The starting design was an antibody Fv that sat against a largely helical face of a Streptomyces NIPSNAP family protein, with both chains meeting over a short loop between the helices. All structures and effects on binding described here were computed, and none has been tested experimentally.

Target sequence: MITCVVEYVIDSAKIETFERFGRRWMELVGRHGGTHHGYFLPGEGASDKALALFSFPSLAVYEEYRALFGKDPEFIEADRIRDESGCVLRYERTFMRPLLPDAS

Starting design: VH: EVQLQESGPSLVKPSQTLSLTCSVTGVRASFVEGNWIRKFPGNKFEYMGYIDKEGDTHYNPSLKSRISFTRDTSKNQFYLKLNSVTTEDTATYYCAIDGLAIWGAGTTVTVSS VL: DVVMTQSPVSLPVSLGDQASISCRSSQSLVNRVGDNLLHWFLQKPGQSPKLLIYKASKRVSGVPDRFSGSGSGTDFTFKISRVEAEDLGVYFCFQFLGNHITFGGGTKLEIK

The predicted pose of the binder on its target:
Amino acid sequence: MITCVVEYVIDSAKIETFERFGRRWMELVGRHGGTHHGYFLPGEGASDKALALFSFPSLAVYEEYRALFGKDPEFIEADRIRDESGCVLRYERTFMRPLLPDAS
Amino acid sequence: EVQLQESGPSLVKPSQTLSLTCSVTGVRASFVEGNWIRKFPGNKFEYMGYIDKEGDTHYNPSLKSRISFTRDTSKNQFYLKLNSVTTEDTATYYCAIDGLAIWGAGTTVTVSS
Amino acid sequence: DVVMTQSPVSLPVSLGDQASISCRSSQSLVNRVGDNLLHWFLQKPGQSPKLLIYKASKRVSGVPDRFSGSGSGTDFTFKISRVEAEDLGVYFCFQFLGNHITFGGGTKLEIK
Repeated sequence: MITCVVEYVIDSAKIETFERFGRRWMELVGRHGGTHHGYFLPGEGASDKALALFSFPSLAVYEEYRALFGKDPEFIEADRIRDESGCVLRYERTFMRPLLPDAS
Repeated sequence: EVQLQESGPSLVKPSQTLSLTCSVTGVRASFVEGNWIRKFPGNKFEYMGYIDKEGDTHYNPSLKSRISFTRDTSKNQFYLKLNSVTTEDTATYYCAIDGLAIWGAGTTVTVSS
Repeated sequence: DVVMTQSPVSLPVSLGDQASISCRSSQSLVNRVGDNLLHWFLQKPGQSPKLLIYKASKRVSGVPDRFSGSGSGTDFTFKISRVEAEDLGVYFCFQFLGNHITFGGGTKLEIK
């Protein structure tokens, strides 16, 4: 299992649009073999930082999902929420090995 | 309105390099993947590959040794180079985005001495 | 490579007729989530290709409802319920399961 960590710098004036982007993306990740752990939005402190975490069973499953980004109409539509609004100023993607608590 | 327009030479001599430009309006080139497709005489389409949003290239294996894609995000353009052309490369060349939902008008390139 | 086979190569029709075009793939086009990654476009002479149907059965926005697609796995059908003059041209299927797209050979829709 691998976890993709996405660190965003957002335009805080467009937080509601960023929330729409995050909700749409959580649906896509879930449909395509991933587990989305959520979007984490500004609370106290920095007003322009956000974080998203999602996991895939393997890098191979992630690569199949990633291949859809520029070709699948649902992914293209989801990206346009971000692209047309400018709600994301930049982002950084890092892959990590998850160490998660037991469900017990 | 998103529009694509291919440009470049209509005639290229064998063994030369074919260079084509795809100009994009209505969307930033950095937010889309640039695809190249060609149509041979007789209605035969061939997918040539794409350059992704990170600028990484993905080529049709049959062309991999001869082809390169680049882009210039400040000019909002995608570029195709095809080396060592032969008469078999005579075709209409298209760029496309959005999973081939949006295509350019195409530019016809003839390879002939 | 995934081979795409279209039939017929030419389809003569009268205006108002139903038209039906077959596309078959050499392997299943169903992805991990159950979507069929088979698409249809039309090209008229001197014009850009126009995408009509994606994921086998979904119409692109603005495409008239007389155009429809069906099928799954390896066998797909494109239909026009009532052919109009503006529908004449060459219809193609293509697939993008993975990174390499392949195209059918085309079906020319023409007046009898």

With each chain numbered sequentially, the target's central loop ran from G70 to D72. Heavy-chain G99 made a backbone hydrogen bond to G70, while heavy-chain E33 and Y50 and light-chain F96 surrounded K71. Salt bridges flanked this centre: heavy-chain K53, E54 and D98 paired with target D79, R66 and R80, and light-chain R32 and K55 with target E64 and D72. This design was the initial template, the best so far from which each mutant was made.

The first mutant carried light-chain R32->N and N99->F, and predicted affinity fell. R32 had lain against target V61 and paired with E64, whereas N99 had only grazed target A67. Short, neutral asparagine cannot make that salt bridge, but the mutant could not be placed reliably, and either replacement could have been responsible.

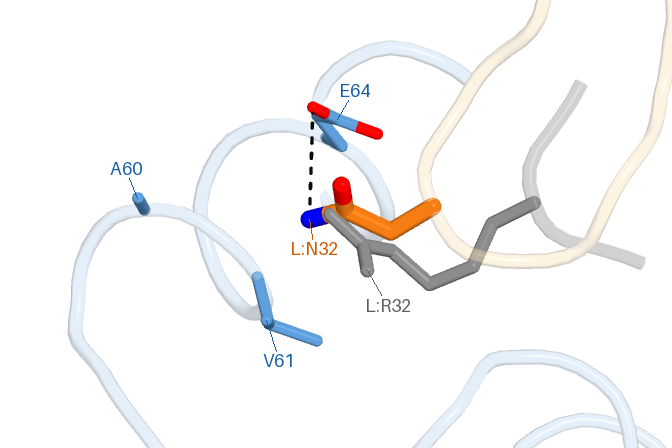
Light-chain R32->N near target A60, V61 and E64, with the old side chain gray, the new one orange and the target's residues blue. Each close-up shows one of several predicted models, with close polar atoms joined by dashes; the text counts only contacts that most of the models share.

Heavy-chain E33->R, Y50->N and D98->S, together with light-chain D35->L, gave far lower predicted affinity. No trustworthy arrangement emerged. Leucine removed a negative charge near target D72, but the mutant also gave up the acids that paired with target K71 and R80 and a ring that touched K71, which probably outweighed any relief.

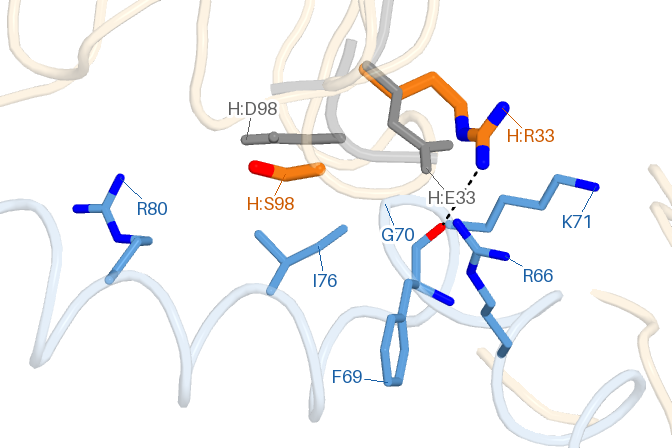
Heavy-chain D98->S and E33->R, with target R66, F69, G70, K71, I76 and R80.

With light-chain Y54->V and I101->D, predicted affinity rose. Valine kept the tyrosine's contact with target P73. I101 had made no lasting contact, but aspartate formed a salt bridge with target K71, while heavy-chain E33 lost its own. The lysine may have been better served from the light-chain side, though neither replacement was tried alone. Both entered the template.

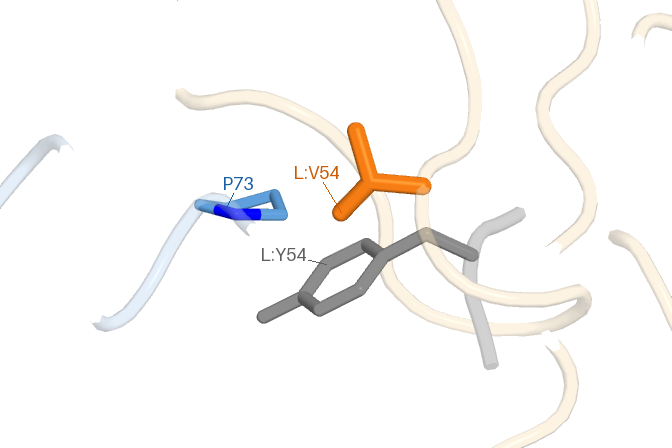
Light-chain Y54->V beside target P73.

Heavy-chain V27->A and D56->G left predicted affinity about the same. Neither position engaged the target steadily before or after, and the template was kept.

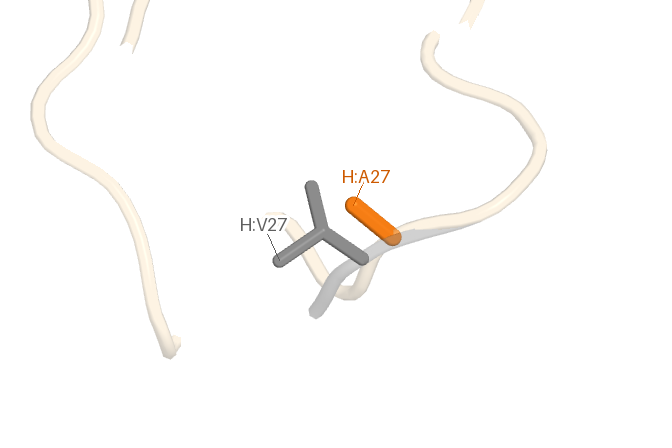
Heavy-chain V27->A, with the old binder overlaid on the new pose and no target residue close enough to draw.

Next came heavy-chain E33->Y and K53->R, and predicted affinity was higher. E33, no longer paired with the lysine, had merely rested on target G70. Tyrosine covered both F69 and G70 and hydrogen-bonded to target R66, putting its ring and polar tip to use. Arginine exchanged a salt bridge with target D79 for one with D83 and stayed near the like-charged R82. The tyrosine seemed the likelier contributor, although the two were not separated, and both were carried forward.

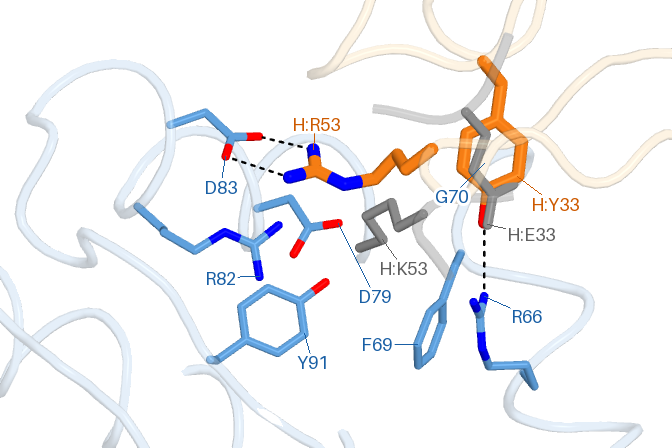
Heavy-chain K53->R and E33->Y among target R66, F69, G70, D79, R82 and D83.

Lengthening an acid by heavy-chain D56->E made no appreciable difference to predicted affinity. Glutamate found no steady partner either, and although light-chain K55 now lay near the positive target R31, this had no evident cost. The replacement was not retained.

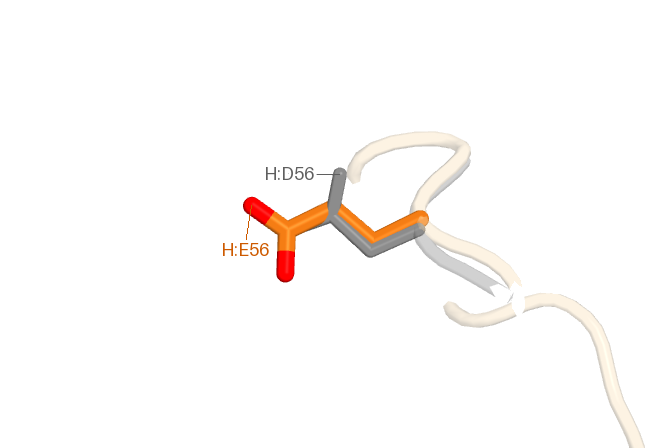
Heavy-chain D56->E, with no target residue near enough to be shown.

When heavy-chain D98->N was combined with light-chain R32->Y, predicted affinity fell. Asparagine still touched target I76 but lost the salt bridge to R80. Tyrosine lay against target H32 and E64 and hydrogen-bonded to the H32 backbone, giving up the ion pair with E64. Heavy-chain E54 also let go of target R66. The new neutral contacts apparently could not make up for the lost charge pairs.

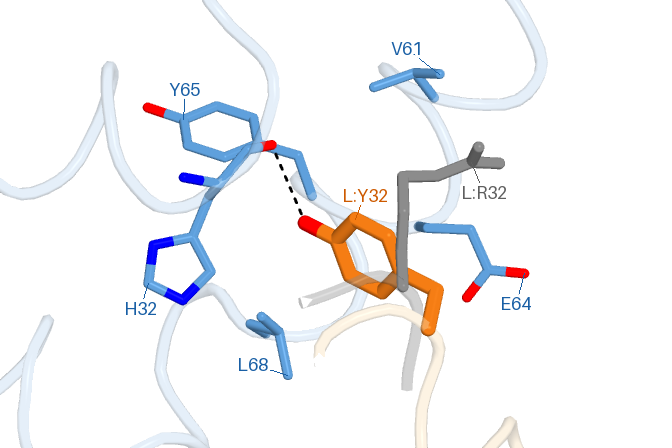
Light-chain R32->Y with target H32, V61, E64, Y65 and L68.

A mutant with heavy-chain F31->N, G34->L and R53->K and light-chain L97->K had higher predicted affinity. Asparagine kept the contact with target D83, plausibly a better neighbour for a carboxylate than phenylalanine. The restored K53 now bridged both target D79 and D83. Heavy-chain L34 and light-chain K97 had no steady target contacts, so any effect of theirs was probably indirect; elsewhere, light-chain L37 settled onto target L68. All four replacements joined the template, their individual shares unknown.

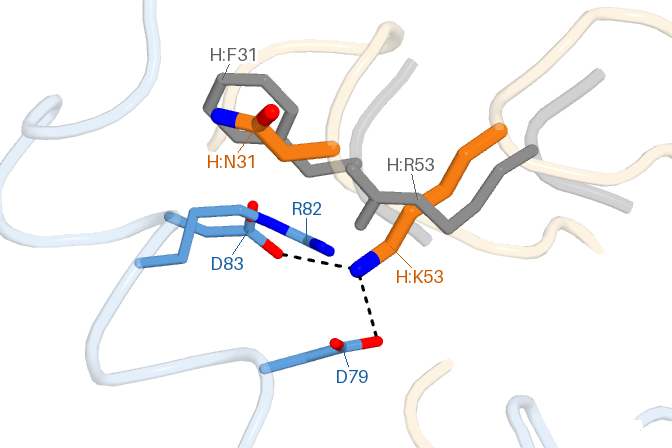
Heavy-chain R53->K and F31->N beside target D79, R82 and D83.

Heavy-chain N31->A and Y33->D were then tried with light-chain N31->V and R32->F, and predicted affinity fell sharply. Alanine still met target D83, and valine lost only a glancing contact with target L68. Aspartate, however, scarcely reached target G70 and lacked the tyrosine's hold on F69 and R66. Phenylalanine abandoned target V61 and E64 for H32, which light-chain V33 no longer touched. Losing the tyrosine and arginine together was the likeliest cause.

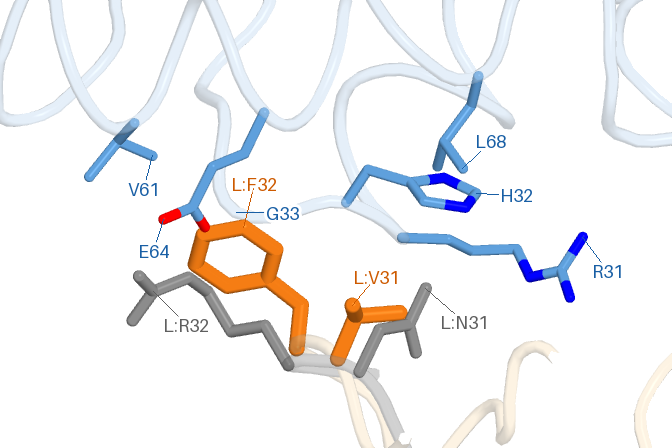
Light-chain R32->F and N31->V, with target R31, H32, V61, E64 and L68.

For heavy-chain N31->D and Y33->G plus light-chain L37->I and K55->Y, predicted affinity was much lower. The complex was too uncertain to read contacts from. Chemically, the mutant removed the ring over target F69 and G70 and the lysine that by now paired with target D72 and E74, and it put an acid at the position facing target D83. Any of these could have hurt.

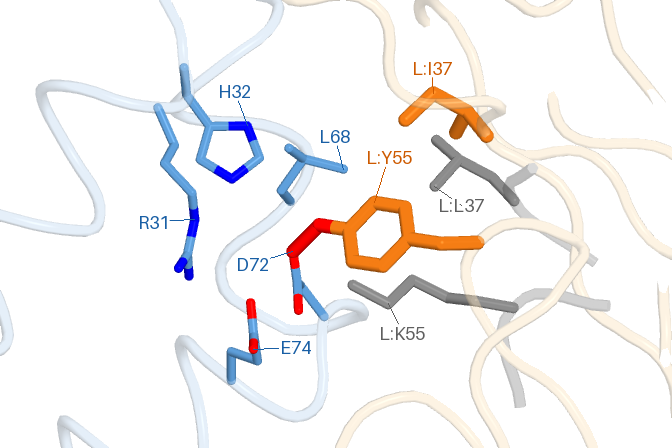
Light-chain K55->Y and L37->I, with target R31, H32, L68, D72 and E74.

Pairing heavy-chain Y50->Q with light-chain K55->H lowered predicted affinity. Glutamine only skimmed target F69, G70 and K71, where tyrosine had pressed against K71. Histidine hydrogen-bonded to target D72 and touched P73 but, being mostly neutral, replaced neither salt bridge. The hydrogen bonds from heavy-chain Y33 and G99 to the target also disappeared, suggesting a loosened centre.

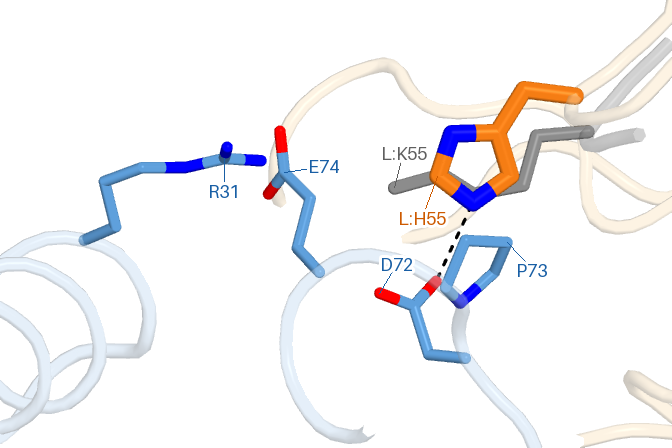
Light-chain K55->H near target R31, D72, P73 and E74.

After heavy-chain D52->P, predicted affinity was essentially unchanged, and the template stood. Target R66 lost both its salt bridge to D52 and its hydrogen bond to heavy-chain Y33. Those links seemed dispensable, perhaps because heavy-chain E54 was also available to the arginine.

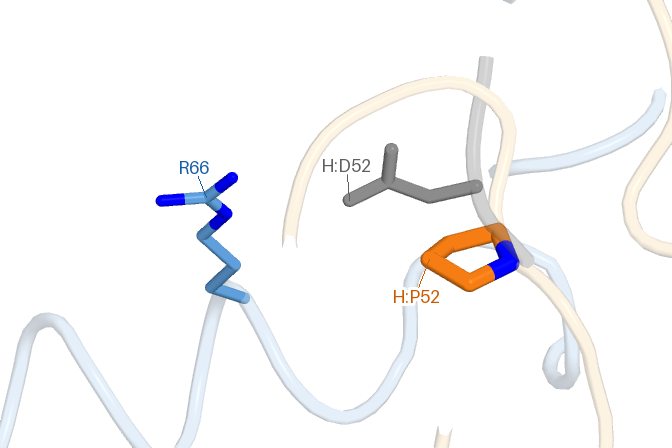
Heavy-chain D52->P beside target R66.

The single replacement light-chain K55->R gave lower predicted affinity. Arginine kept the salt bridges to target D72 and E74 but leaned on E74 instead of D72. Light-chain F96 gained contact with target L68, and heavy-chain Y33 lost its hydrogen bond, a loss the preceding mutant had tolerated. The contacts did not clearly explain the fall; lysine may simply have fitted better than the bulkier guanidinium.

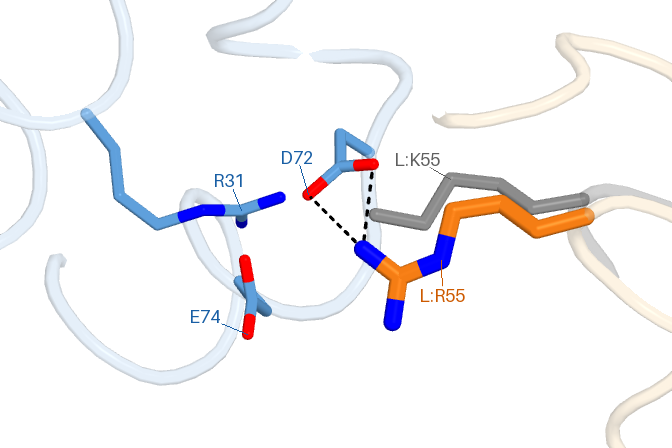
Light-chain K55->R with target R31, D72 and E74.

With light-chain V33->S, predicted affinity rose, and this mutant became the template. Serine touched target R31 and H32 just as valine had, and light-chain F96 picked up target L68. A small polar group may suit this polar edge, but the contacts left the reason open, since the same L68 contact had just accompanied a fall.

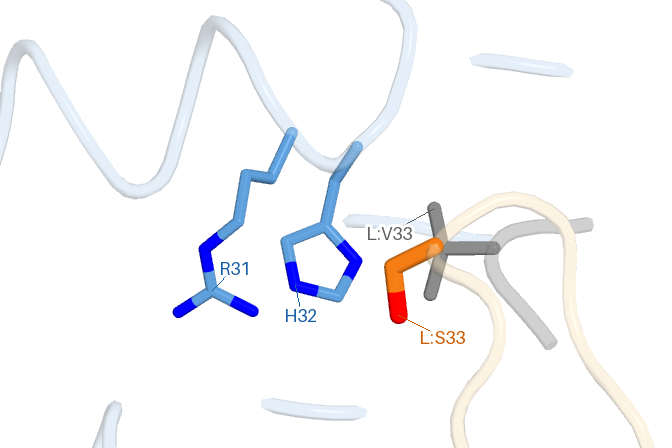
Light-chain V33->S against target R31 and H32.

Light-chain S33->H and F96->E brought a steep fall in predicted affinity. Histidine added hydrogen bonds to the backbone of target R31, H32 and G33. Glutamate still touched target K71, but formed no salt bridge and lost L68. Light-chain L37 also came off L68, and heavy-chain Y33 lost its bond to target R66. Uncovering the leucine probably cost more than the new bonds returned, although the larger histidine may have contributed.

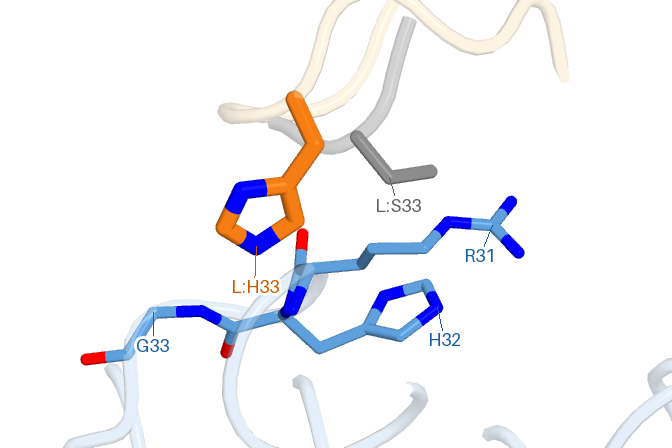
Light-chain S33->H with target R31, H32 and G33.

The best design was the template that emerged from light-chain V33->S, with a predicted affinity far higher than the start's and a confidently modeled interface. It carried heavy-chain F31->N, E33->Y and G34->L, and light-chain V33->S, Y54->V, L97->K and I101->D.

Final design: VH: EVQLQESGPSLVKPSQTLSLTCSVTGVRASNVYLNWIRKFPGNKFEYMGYIDKEGDTHYNPSLKSRISFTRDTSKNQFYLKLNSVTTEDTATYYCAIDGLAIWGAGTTVTVSS VL: DVVMTQSPVSLPVSLGDQASISCRSSQSLVNRSGDNLLHWFLQKPGQSPKLLIVKASKRVSGVPDRFSGSGSGTDFTFKISRVEAEDLGVYFCFQFKGNHDTFGGGTKLEIK

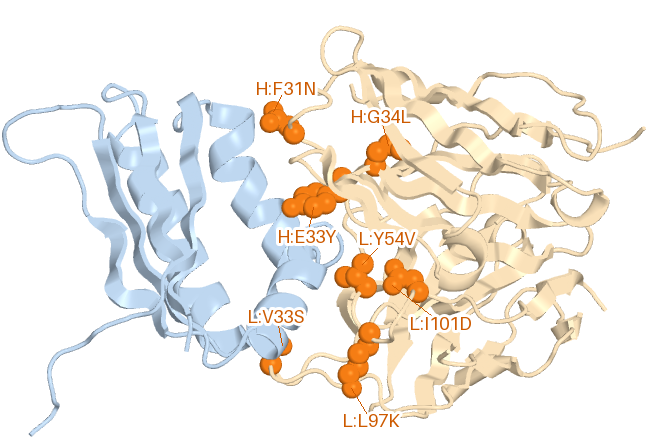
The whole final complex, with the target pale blue, the binder pale orange and the side chains that differ from the start as orange spheres.

The predictions favored aromatic cover over the target's L68 to K71 stretch, from heavy-chain Y33 and Y50 and light-chain F96, supported by light-chain L37 and the heavy-chain G99 backbone. Around it they favored matched charges: acids at light-chain 101 and heavy-chain 98 for target K71 and R80, arginine at light-chain 32 for target E64, and lysines at heavy-chain 53 for target D79 and D83 and at light-chain 55 for target D72 and E74. Modest side chains sufficed at light-chain 33 and 54 and heavy-chain 31, while heavy-chain 27, 52 and 56 tolerated the replacements tried.

Only the preferences for light-chain K55 and S33 came from single replacements; the rest were inferred from combinations. The changes to avoid, on these predictions, were stripping the central rings, trading the flanking salt bridges to target E64, D72, E74 and R80 for neutral contacts, and assuming that arginine could stand in for lysine at light-chain 55.